Designing a nanobody against a ChsH2 OB-fold protein

The target is a bacterial ChsH2 C-terminal OB-fold domain-containing protein, and the sequence used here may be just one domain of it.

Target sequence: MDNQKLIEMLPPVTDANRAFWEGTLAGELRLQYGDSGRPRYPESPVDPVTLGEDFTWRAASGRATLWSWIVMHQKYFPAFADEIPYLVAFVQLEEGPYLMTTLVDPPEHLECGMPLEVVFERVGEDRAIPKFKVVPA

The binder is a nanobody (VHH) that starts as: QVQLVESGGGLVRTGGSLRLSCAASGSISGLSLYKWYRQAPGLQREWIATIIPDDRAIYASSVEGRFTGSRENEETVYLYLNNLEPEDTAVYYCEVDLFLLFVSYWGQGTQVTVSS

Modelled complex:
């Protein structure tokens, strides 16, 4: 992954998202919780359920399940332009949210329902990227 | 910065159909995952569909078999609402999540009203 290209593509760190990015440096995938009590990923200025603007952040377990995946042969994502083909994984966090991510060192054979855990890959000095790996049996 | 605009809502009789659209401003670099939600008056917002990059979709049980999501490209998706009932009256919202950017964008919503 081209870290310089990814840094250029990432949103700036703001007061609204600082807790998420600080979490990635601390090895935590933090989820945003508003008045609905439902976890959200990524952050939003309002709770999509209640439209409230008050939020707290809580660390997720870091566990997920593999829902599906795509092997990408095109240069659609600049940070992976020199690493095609690359894997795009759709995972469901234990806390509920679905997200689009990638797998680190995936096994040759993938199956829906495989248990995953979050791993963090440092990019620059102030952020890490949450990615997932298959949990060994 | 991406802006989403939903359209296609309106007033329709019970048993009728509508097509909702969600269009993103500008080009999206990389892959996108679109979600549809709705919020009826006095109720919490409900997830109803997720449209993944390869044009497959996941539906909530409340709409499965009646609603169909599809993707035109990374910037435009649709939600086909069929066999509408008064209980489907809600504001319908789309959300887009962008691959590895840890950011999502929401539209302002489009009103669907189903009369008996």
């Amino acid at each position: 992954m081209d870290n310089q290209k990814l840094i250029e593509m990432l949103p700036p760190v703001t007061d609204a998202n600082r807790a998420f990015w600080e979490g990635t440096l601390a090895g935590e995938l933090r989820l945003q919780y508003g008045d609905s009590g439902r976890p959200r990923y990524p952050e939003s200025p309002v709770d999509p359920v209640t439209l409230g603007e008050d939020f707290t952040w809580r660390a997720a377990s870091g566990r997920a399940t593999l829902w599906s995946w795509i092997v990408m042969h095109q240069k659609y994502f600049p940070a992976f332009a020199d690493e095609i083909p690359y894997l795009v994984a759709f995972v469901q966090l234990e806390e509920g949210p679905y997200l689009m991510t990638t797998l680190v060192d995936p096994p040759e054979h993938l199956e829906c329902g495989m248990p995953l855990e979050v791993v963090f890959e440092r990019v620059g000095e102030d952020r890490a990227i949450p990615k997932f790996k298959v949990v060994p049996a | 910065q991406v802006q989403l605009v939903e359209s296609g809502g309106g007033l329709v009789r019970t048993g009728g159909s509508l097509r909702l659209s969600c269009a993103a401003s500008g080009s999206i670099s990389g892959l996108s995952l679109y979600k549809w939600y709705r919020q009826a008056p006095g109720l919490q917002r409900e997830w109803i569909a997720t449209i993944i990059p390869d044009d497959r979709a996941i539906y909530a049980s409340s709409v499965e078999g009646r609603f169909t999501g599809s993707r035109e490209n990374e910037e435009t998706v649709y939600l086909y609402l069929n066999n509408l009932e008064p209980e489907d009256t809600a504001v319908y919202y789309c959300e887009v999540d962008l691959f590895l950017l840890f950011v999502s964008y929401w539209g302002q919503g489009t009103q669907v009203t189903v009369s008996s």

Numbering runs sequentially along each chain and follows no antibody scheme. The site centres on target strands carrying Trp67, Ile70, Met72, Val88, Phe90 and Met100. It extends to a loop bearing Tyr76, Phe77 and Phe80, and to helices that supply Met9, Phe20 and Trp21. All the structures and outcomes described here are computed, and none comes from a laboratory measurement.

Every swap is made in the binder, within its binding loops CDR1, CDR2 and CDR3. Each mutant is compared with the parent sequence, meaning the best design up to that point.

1. In CDR2, Pro53 rests on the target's Phe90 and Met100, and Ile58 on the target's Trp67. Is predicted binding lower or higher after Pro53Glu with Ile58Phe? Lower, so the parent sequence stays. Glu53 touches the target's Ile70 instead, the binder's Asp54 loses that same contact, and Phe58 finds no stable partner. Lost hydrophobic packing is the likely cost, though neither swap can be singled out.

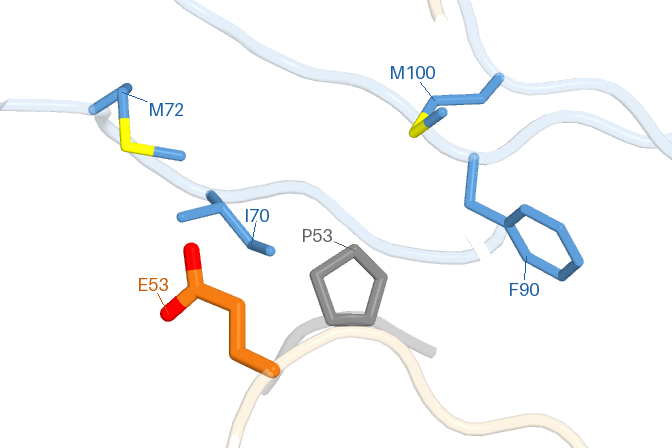
Pro53Glu beside target Ile70, Met72, Phe90 and Met100, with the old side chain gray, the new one orange and the target's residues blue. These views use one predicted model apiece and draw its polar contacts as dashes; the description keeps to bonds found in a majority of the models.

2. Ser29 in CDR1 only grazes the target's Met9, Tyr76, Phe77 and Pro78. Would Ser29Pro count as an affinity-maturing change? No, predicted affinity stays flat, and the swap is dropped. Proline brushes the target's Met9 alone, which suggests that the serine's other light contacts contribute little.

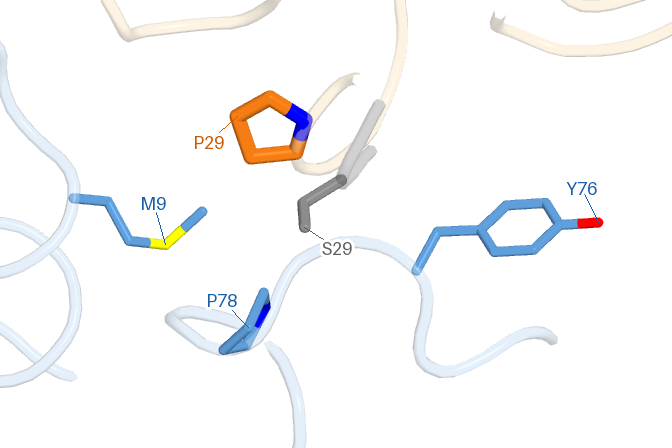
Ser29Pro near target Met9, Tyr76 and Pro78.

3. Pro53Met replaces the proline lying against the target's Phe90 and Met100. Good idea or bad idea for binding? Neither, really: modelled binding holds steady, and proline stays. Met53 contacts the target's Ile70 and Met100, while binder Ile58 picks up target Phe90. Binder Gly30 loses its hydrogen bond to target Tyr76, and binder Asp54 leaves target Ile70. The gains and losses may simply cancel.

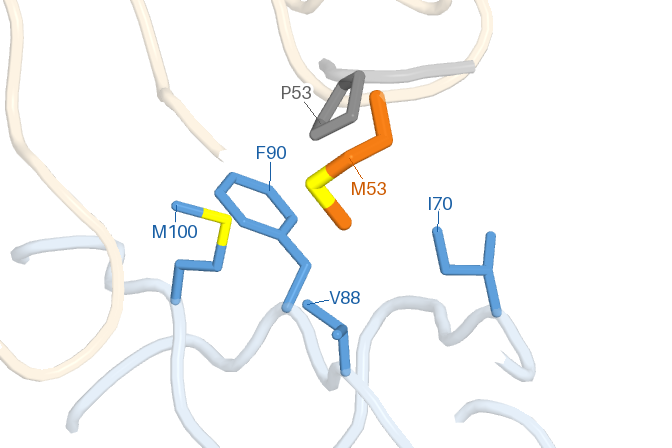
Pro53Met among target Ile70, Val88, Phe90 and Met100.

4. Leu31 in CDR1 nestles against the target's Met72, Val88 and Met100. Phe99 in CDR3 meets the target's Phe77, Phe80, Val88, Met100 and Thr101. Is binding lower or higher after Leu31Glu with Phe99Ile? It is predicted to be far lower, and both swaps are discarded. The mutant cannot be placed reliably on the target, so its contacts are unknown. Burying a charge among nonpolar residues and removing a well-surrounded ring could each do harm.

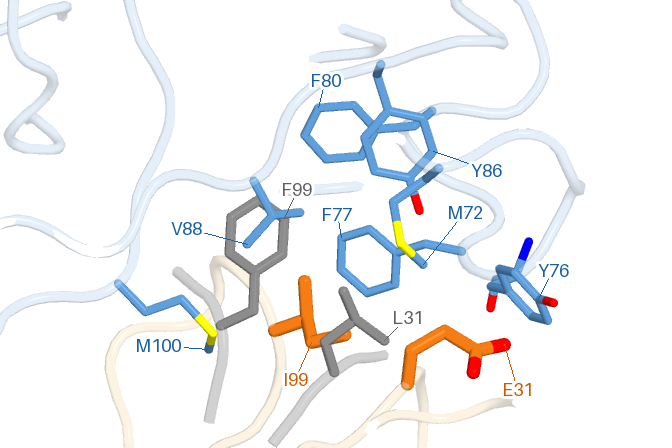
Leu31Glu and Phe99Ile with target Met72, Phe77, Phe80, Val88 and Met100.

5. Leu98 in CDR3 makes only glancing contact with the target's Met100. Would Leu98Ile mature affinity? No, computed affinity is about level, and the parent sequence stands. Isoleucine skims the same methionine, and binder Pro53 gains contact with target Ile70. Exchanging similar side chains at such a light contact probably changes little.

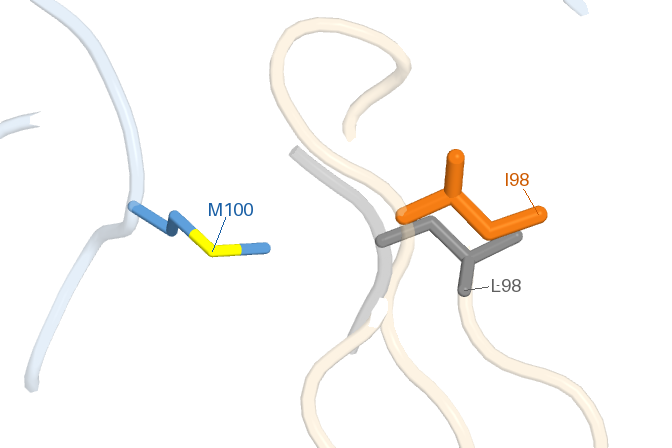
Leu98Ile next to target Met100.

6. Leu98Gln puts a polar amide in place of that leucine at the edge of the target's Met100. Is this a good or a bad idea? Neither: predicted binding holds steady, and the swap is not kept. Glutamine touches the methionine just as lightly, and binder Lys35 gains a hydrogen bond to the backbone of target Tyr41. Position 98 seems able to accommodate a polar group.

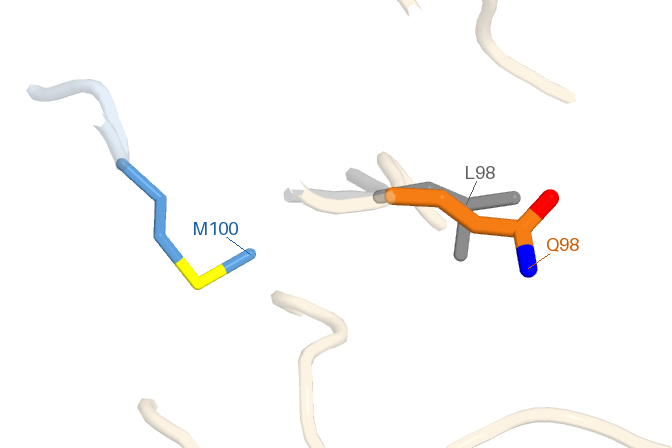
Leu98Gln next to target Met100.

7. The binder's Phe99 and Leu100 both lean on the target's Phe77 and Phe80, and Phe99 also reaches target Val88, Met100 and Thr101. Does binding go down or up after Phe99Ala with Leu100Tyr? Down, in the prediction, so neither is retained. No trustworthy bound arrangement emerges. Cutting the ring back to a methyl group plausibly leaves a hollow, but the bulkier tyrosine may share the blame.

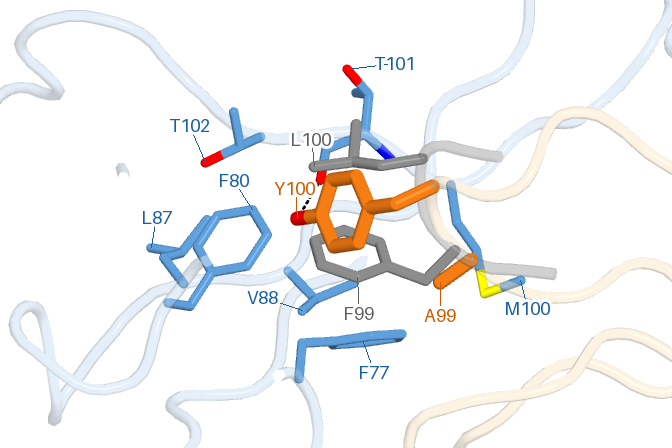
Phe99Ala and Leu100Tyr with target Phe77, Phe80, Val88, Met100 and Thr101.

8. Leu31Phe enlarges the side chain that sits against the target's Met72, Val88 and Met100. Is it an affinity-maturing swap? No, modelled affinity stays flat, and leucine remains. The ring keeps those partners and adds target Tyr76, but binder Gly30 loses its backbone hydrogen bond to that tyrosine. There appears to be room for a larger hydrophobic residue, without net benefit.

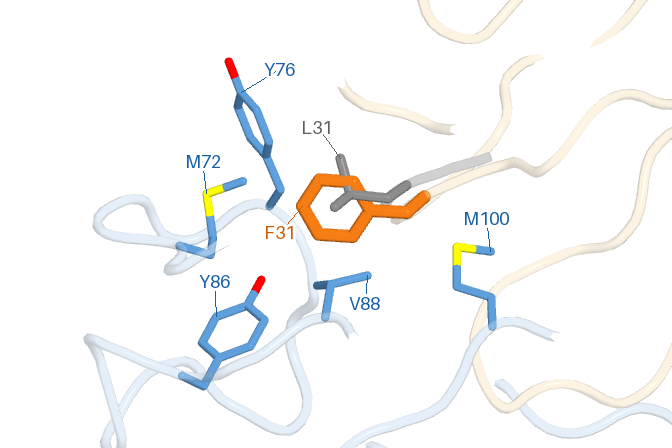
Leu31Phe among target Met72, Tyr76, Tyr86, Val88 and Met100.

9. Phe99Tyr adds a hydroxyl to the ring surrounded by the target's Phe77, Phe80, Val88, Met100 and Thr101. Good idea or bad? Neither, as expected binding is much the same, and phenylalanine stays. Tyr99 forms a hydrogen bond with target Thr102 and keeps the old partners except Phe80. Other contacts come and go across the interface. Keeping an aromatic ring probably preserves most of what this position contributes.

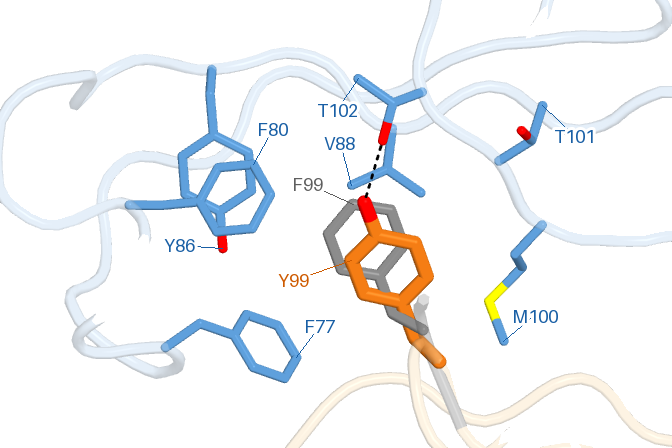
Phe99Tyr with target Phe77, Phe80, Val88, Met100, Thr101 and Thr102.

10. The backbone of Gly30 in CDR1 forms a hydrogen bond with the backbone of the target's Tyr76. Is binding lower or higher after Gly30Pro? It is predicted to be higher, and this mutant becomes the parent sequence. The proline ring lies against the tyrosine in place of the hydrogen bond. Binder Lys35 bonds to the backbone of target Tyr41, while binder Asp54 leaves target Ile70. Proline offers nonpolar surface and restricts the backbone, and either property could help.

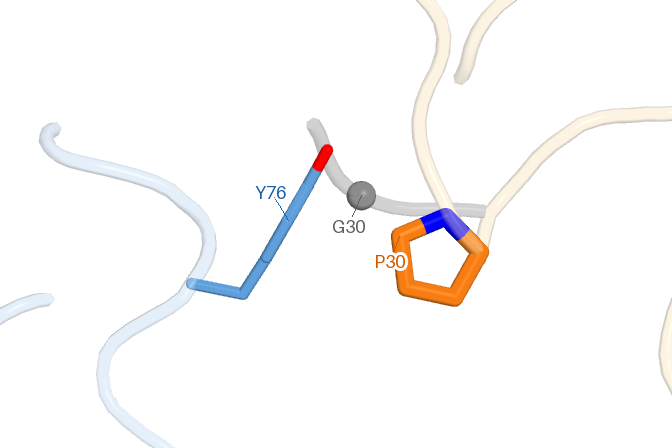
Gly30Pro beside target Tyr76, with the old binder laid onto the new pose.

11. Binder Leu31 now contacts target Met72 and Val88, and binder Pro53 still covers target Phe90 and Met100. Would Leu31Ile with Pro53Lys mature affinity? No, the pair erodes predicted affinity and is dropped. Ile31 keeps its partners and adds target Phe77, whereas Lys53 touches only target Ile70. Losses elsewhere include the hydrogen bond from binder Arg56 to target Ser68. As with glutamate, a charged residue at 53 may suit this nonpolar patch poorly, although neither is tested alone.

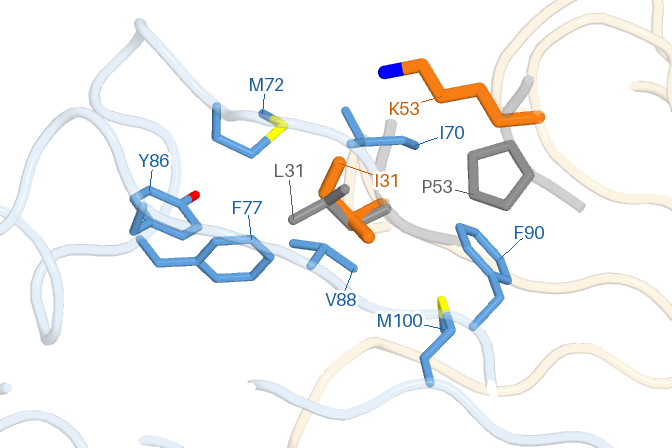
Leu31Ile and Pro53Lys with target Ile70, Met72, Phe77, Val88, Phe90 and Met100.

12. Binder Pro30 rests on target Tyr76, and Ser104 in CDR3 just brushes target Pro42. Is Pro30Phe with Ser104Tyr a good idea or a bad one? A bad one: modelled binding drops sharply, and the parent sequence stays. Phe30 reaches the target's Met9, Tyr76 and Phe77, and Tyr104 meets the target's Pro42 and Glu43. These added contacts do not explain the fall, which might reflect the loss of proline's rigidity or the strain of fitting large rings.

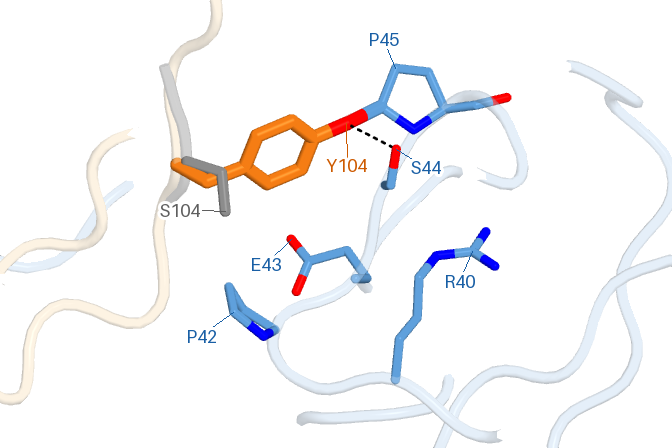
Ser104Tyr near target Arg40, Pro42, Glu43, Ser44 and Pro45.

13. Binder Leu31 touches target Met72 and Val88, while Val103 in CDR3 has no consistent partner. Is binding lower or higher after Leu31Thr with Val103Tyr? Lower, as computed, and both are set aside. Thr31 keeps the same neighbours, and Tyr103 reaches the target's Pro11 and Pro45. Among other shifts, binder Pro53 leaves target Phe90 and binder Leu100 leaves target Phe77. Small, polar threonine may fill leucine's space poorly, but the tyrosine could also be responsible.

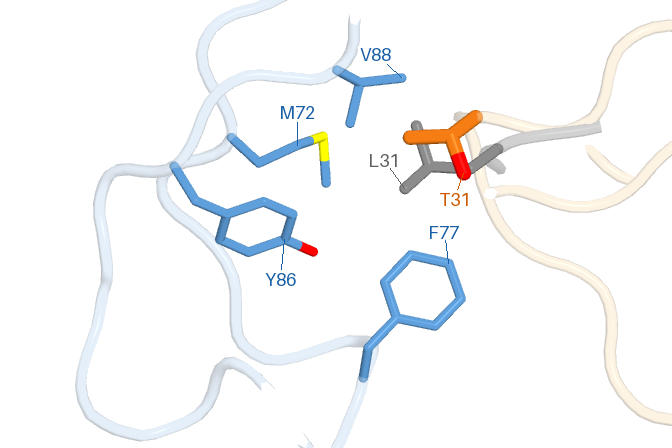
Leu31Thr among target Met72, Phe77, Tyr86 and Val88.

14. Ile52 in CDR2 lies against the target's Trp67 and Phe90, and Asp97 in CDR3 against the target's Pro42. Would Ile52Leu with Asp97Glu be considered affinity-maturing? Yes, predicted affinity improves, and both swaps enter the parent sequence. Leu52 keeps target Phe90 but not Trp67, and Glu97 keeps target Pro42. The binder's Leu31, Gln44 and Arg45 gain the target's Tyr76, Val49 and Pro48 respectively, while some other contacts lapse. These conservative swaps may let the nanobody settle more comfortably, but their effects cannot be separated.

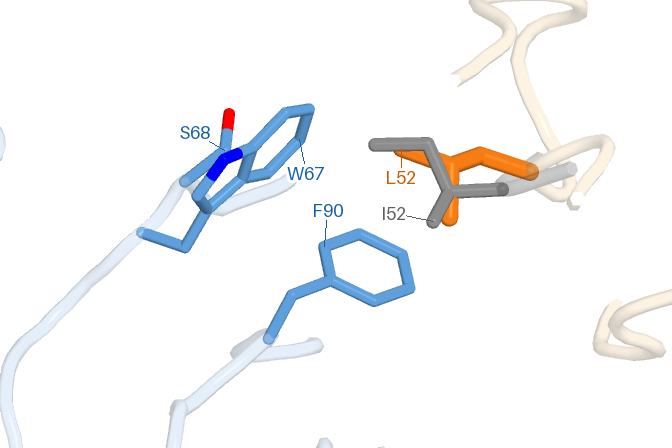
Ile52Leu beside target Trp67, Ser68 and Phe90.

15. Leu33 in CDR1 presses against the target's Phe90 and Met100. Is Leu33Tyr a good or a bad idea for binding? A bad idea: predicted binding drops, so leucine stays. Tyrosine touches the same residues, so the contacts alone give no reason. Its larger, flatter ring or its hydroxyl may fit this nonpolar spot less well.

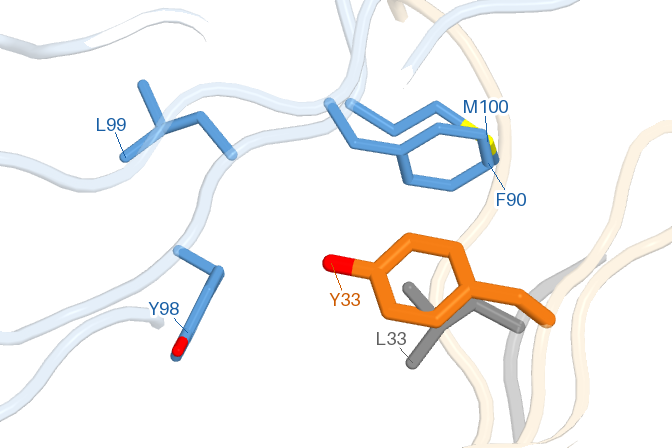
Leu33Tyr with target Phe90, Tyr98, Leu99 and Met100.

16. Binder Leu98 still only skims the target's Met100. Is binding lower or higher after Leu98Phe? Higher, by prediction, and the swap is carried forward. The ring's contact with that methionine remains faint and does not explain the gain. Elsewhere, Glu74 in the binder's framework now touches and hydrogen-bonds to target Tyr76, while binder Arg45 and Leu101 lose target Pro48 and Phe77 respectively. Since isoleucine and glutamine make little difference in an earlier parent sequence, the ring may act indirectly by shaping CDR3.

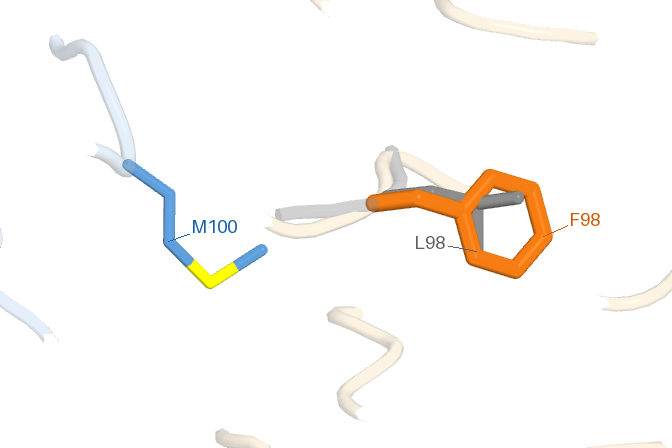
Leu98Phe next to target Met100.

17. In this parent sequence, binder Leu52 contacts both Trp67 and Phe90 of the target. Would Leu52Ser mature affinity? No, it erodes modelled affinity and is rejected. Serine makes no lasting contact with the target, although binder Pro30 gains target Phe77. Serine is probably too short and polar to cover those aromatic rings as leucine or isoleucine can.

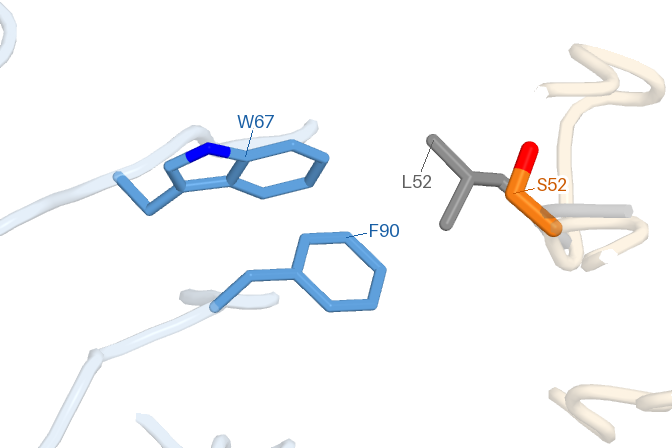
Leu52Ser beside target Trp67 and Phe90.

The best design carries Gly30Pro, Ile52Leu, Asp97Glu and Leu98Phe. It is predicted to bind far better than the starting nanobody, and its interface is modelled with confidence.

Final sequence: QVQLVESGGGLVRTGGSLRLSCAASGSISPLSLYKWYRQAPGLQREWIATILPDDRAIYASSVEGRFTGSRENEETVYLYLNNLEPEDTAVYYCEVEFFLLFVSYWGQGTQVTVSS

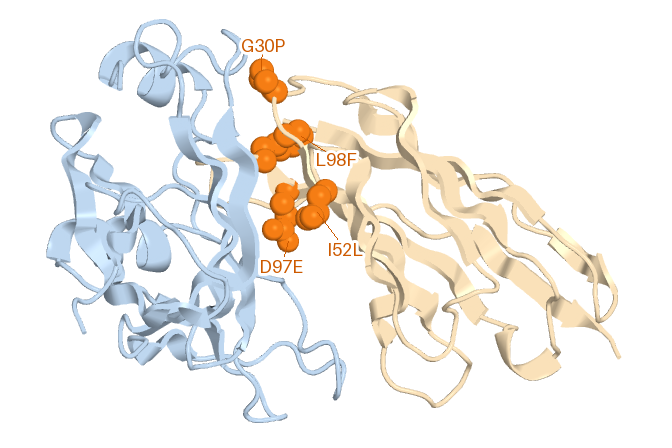
The whole final complex, with the target pale blue, the binder pale orange and the side chains that differ from the start as orange spheres.

The predictions favor a binder that covers this target's nonpolar surface with well-fitting hydrophobic side chains. In CDR1, that means proline at 30 against target Tyr76, leucine or phenylalanine at 31 against target Met72, and leucine at 33 against target Phe90 and Met100. In CDR2, they favor an aliphatic residue at 52 over target Trp67 and Phe90, best seen as leucine paired with binder Glu97, and proline or methionine at 53.

In CDR3, they favor phenylalanine at 98 and an aromatic ring at 99, set among the target's Phe77, Val88 and Met100. The binder's Leu100, Leu101 and Phe102 extend the interface to target Phe80, Met9 and Trp21 respectively, though no mutant isolates their contributions.

The clearest swaps to avoid are serine at 52 and tyrosine at 33. Polar residues at 31, charges at 53, loss of the ring at 99 and large rings at 30 and 104 also accompany weaker predicted binding, but only in paired swaps. Added contacts alone are a poor guide here, and the predictions seem to favor side chains whose shape and polarity match the space they occupy.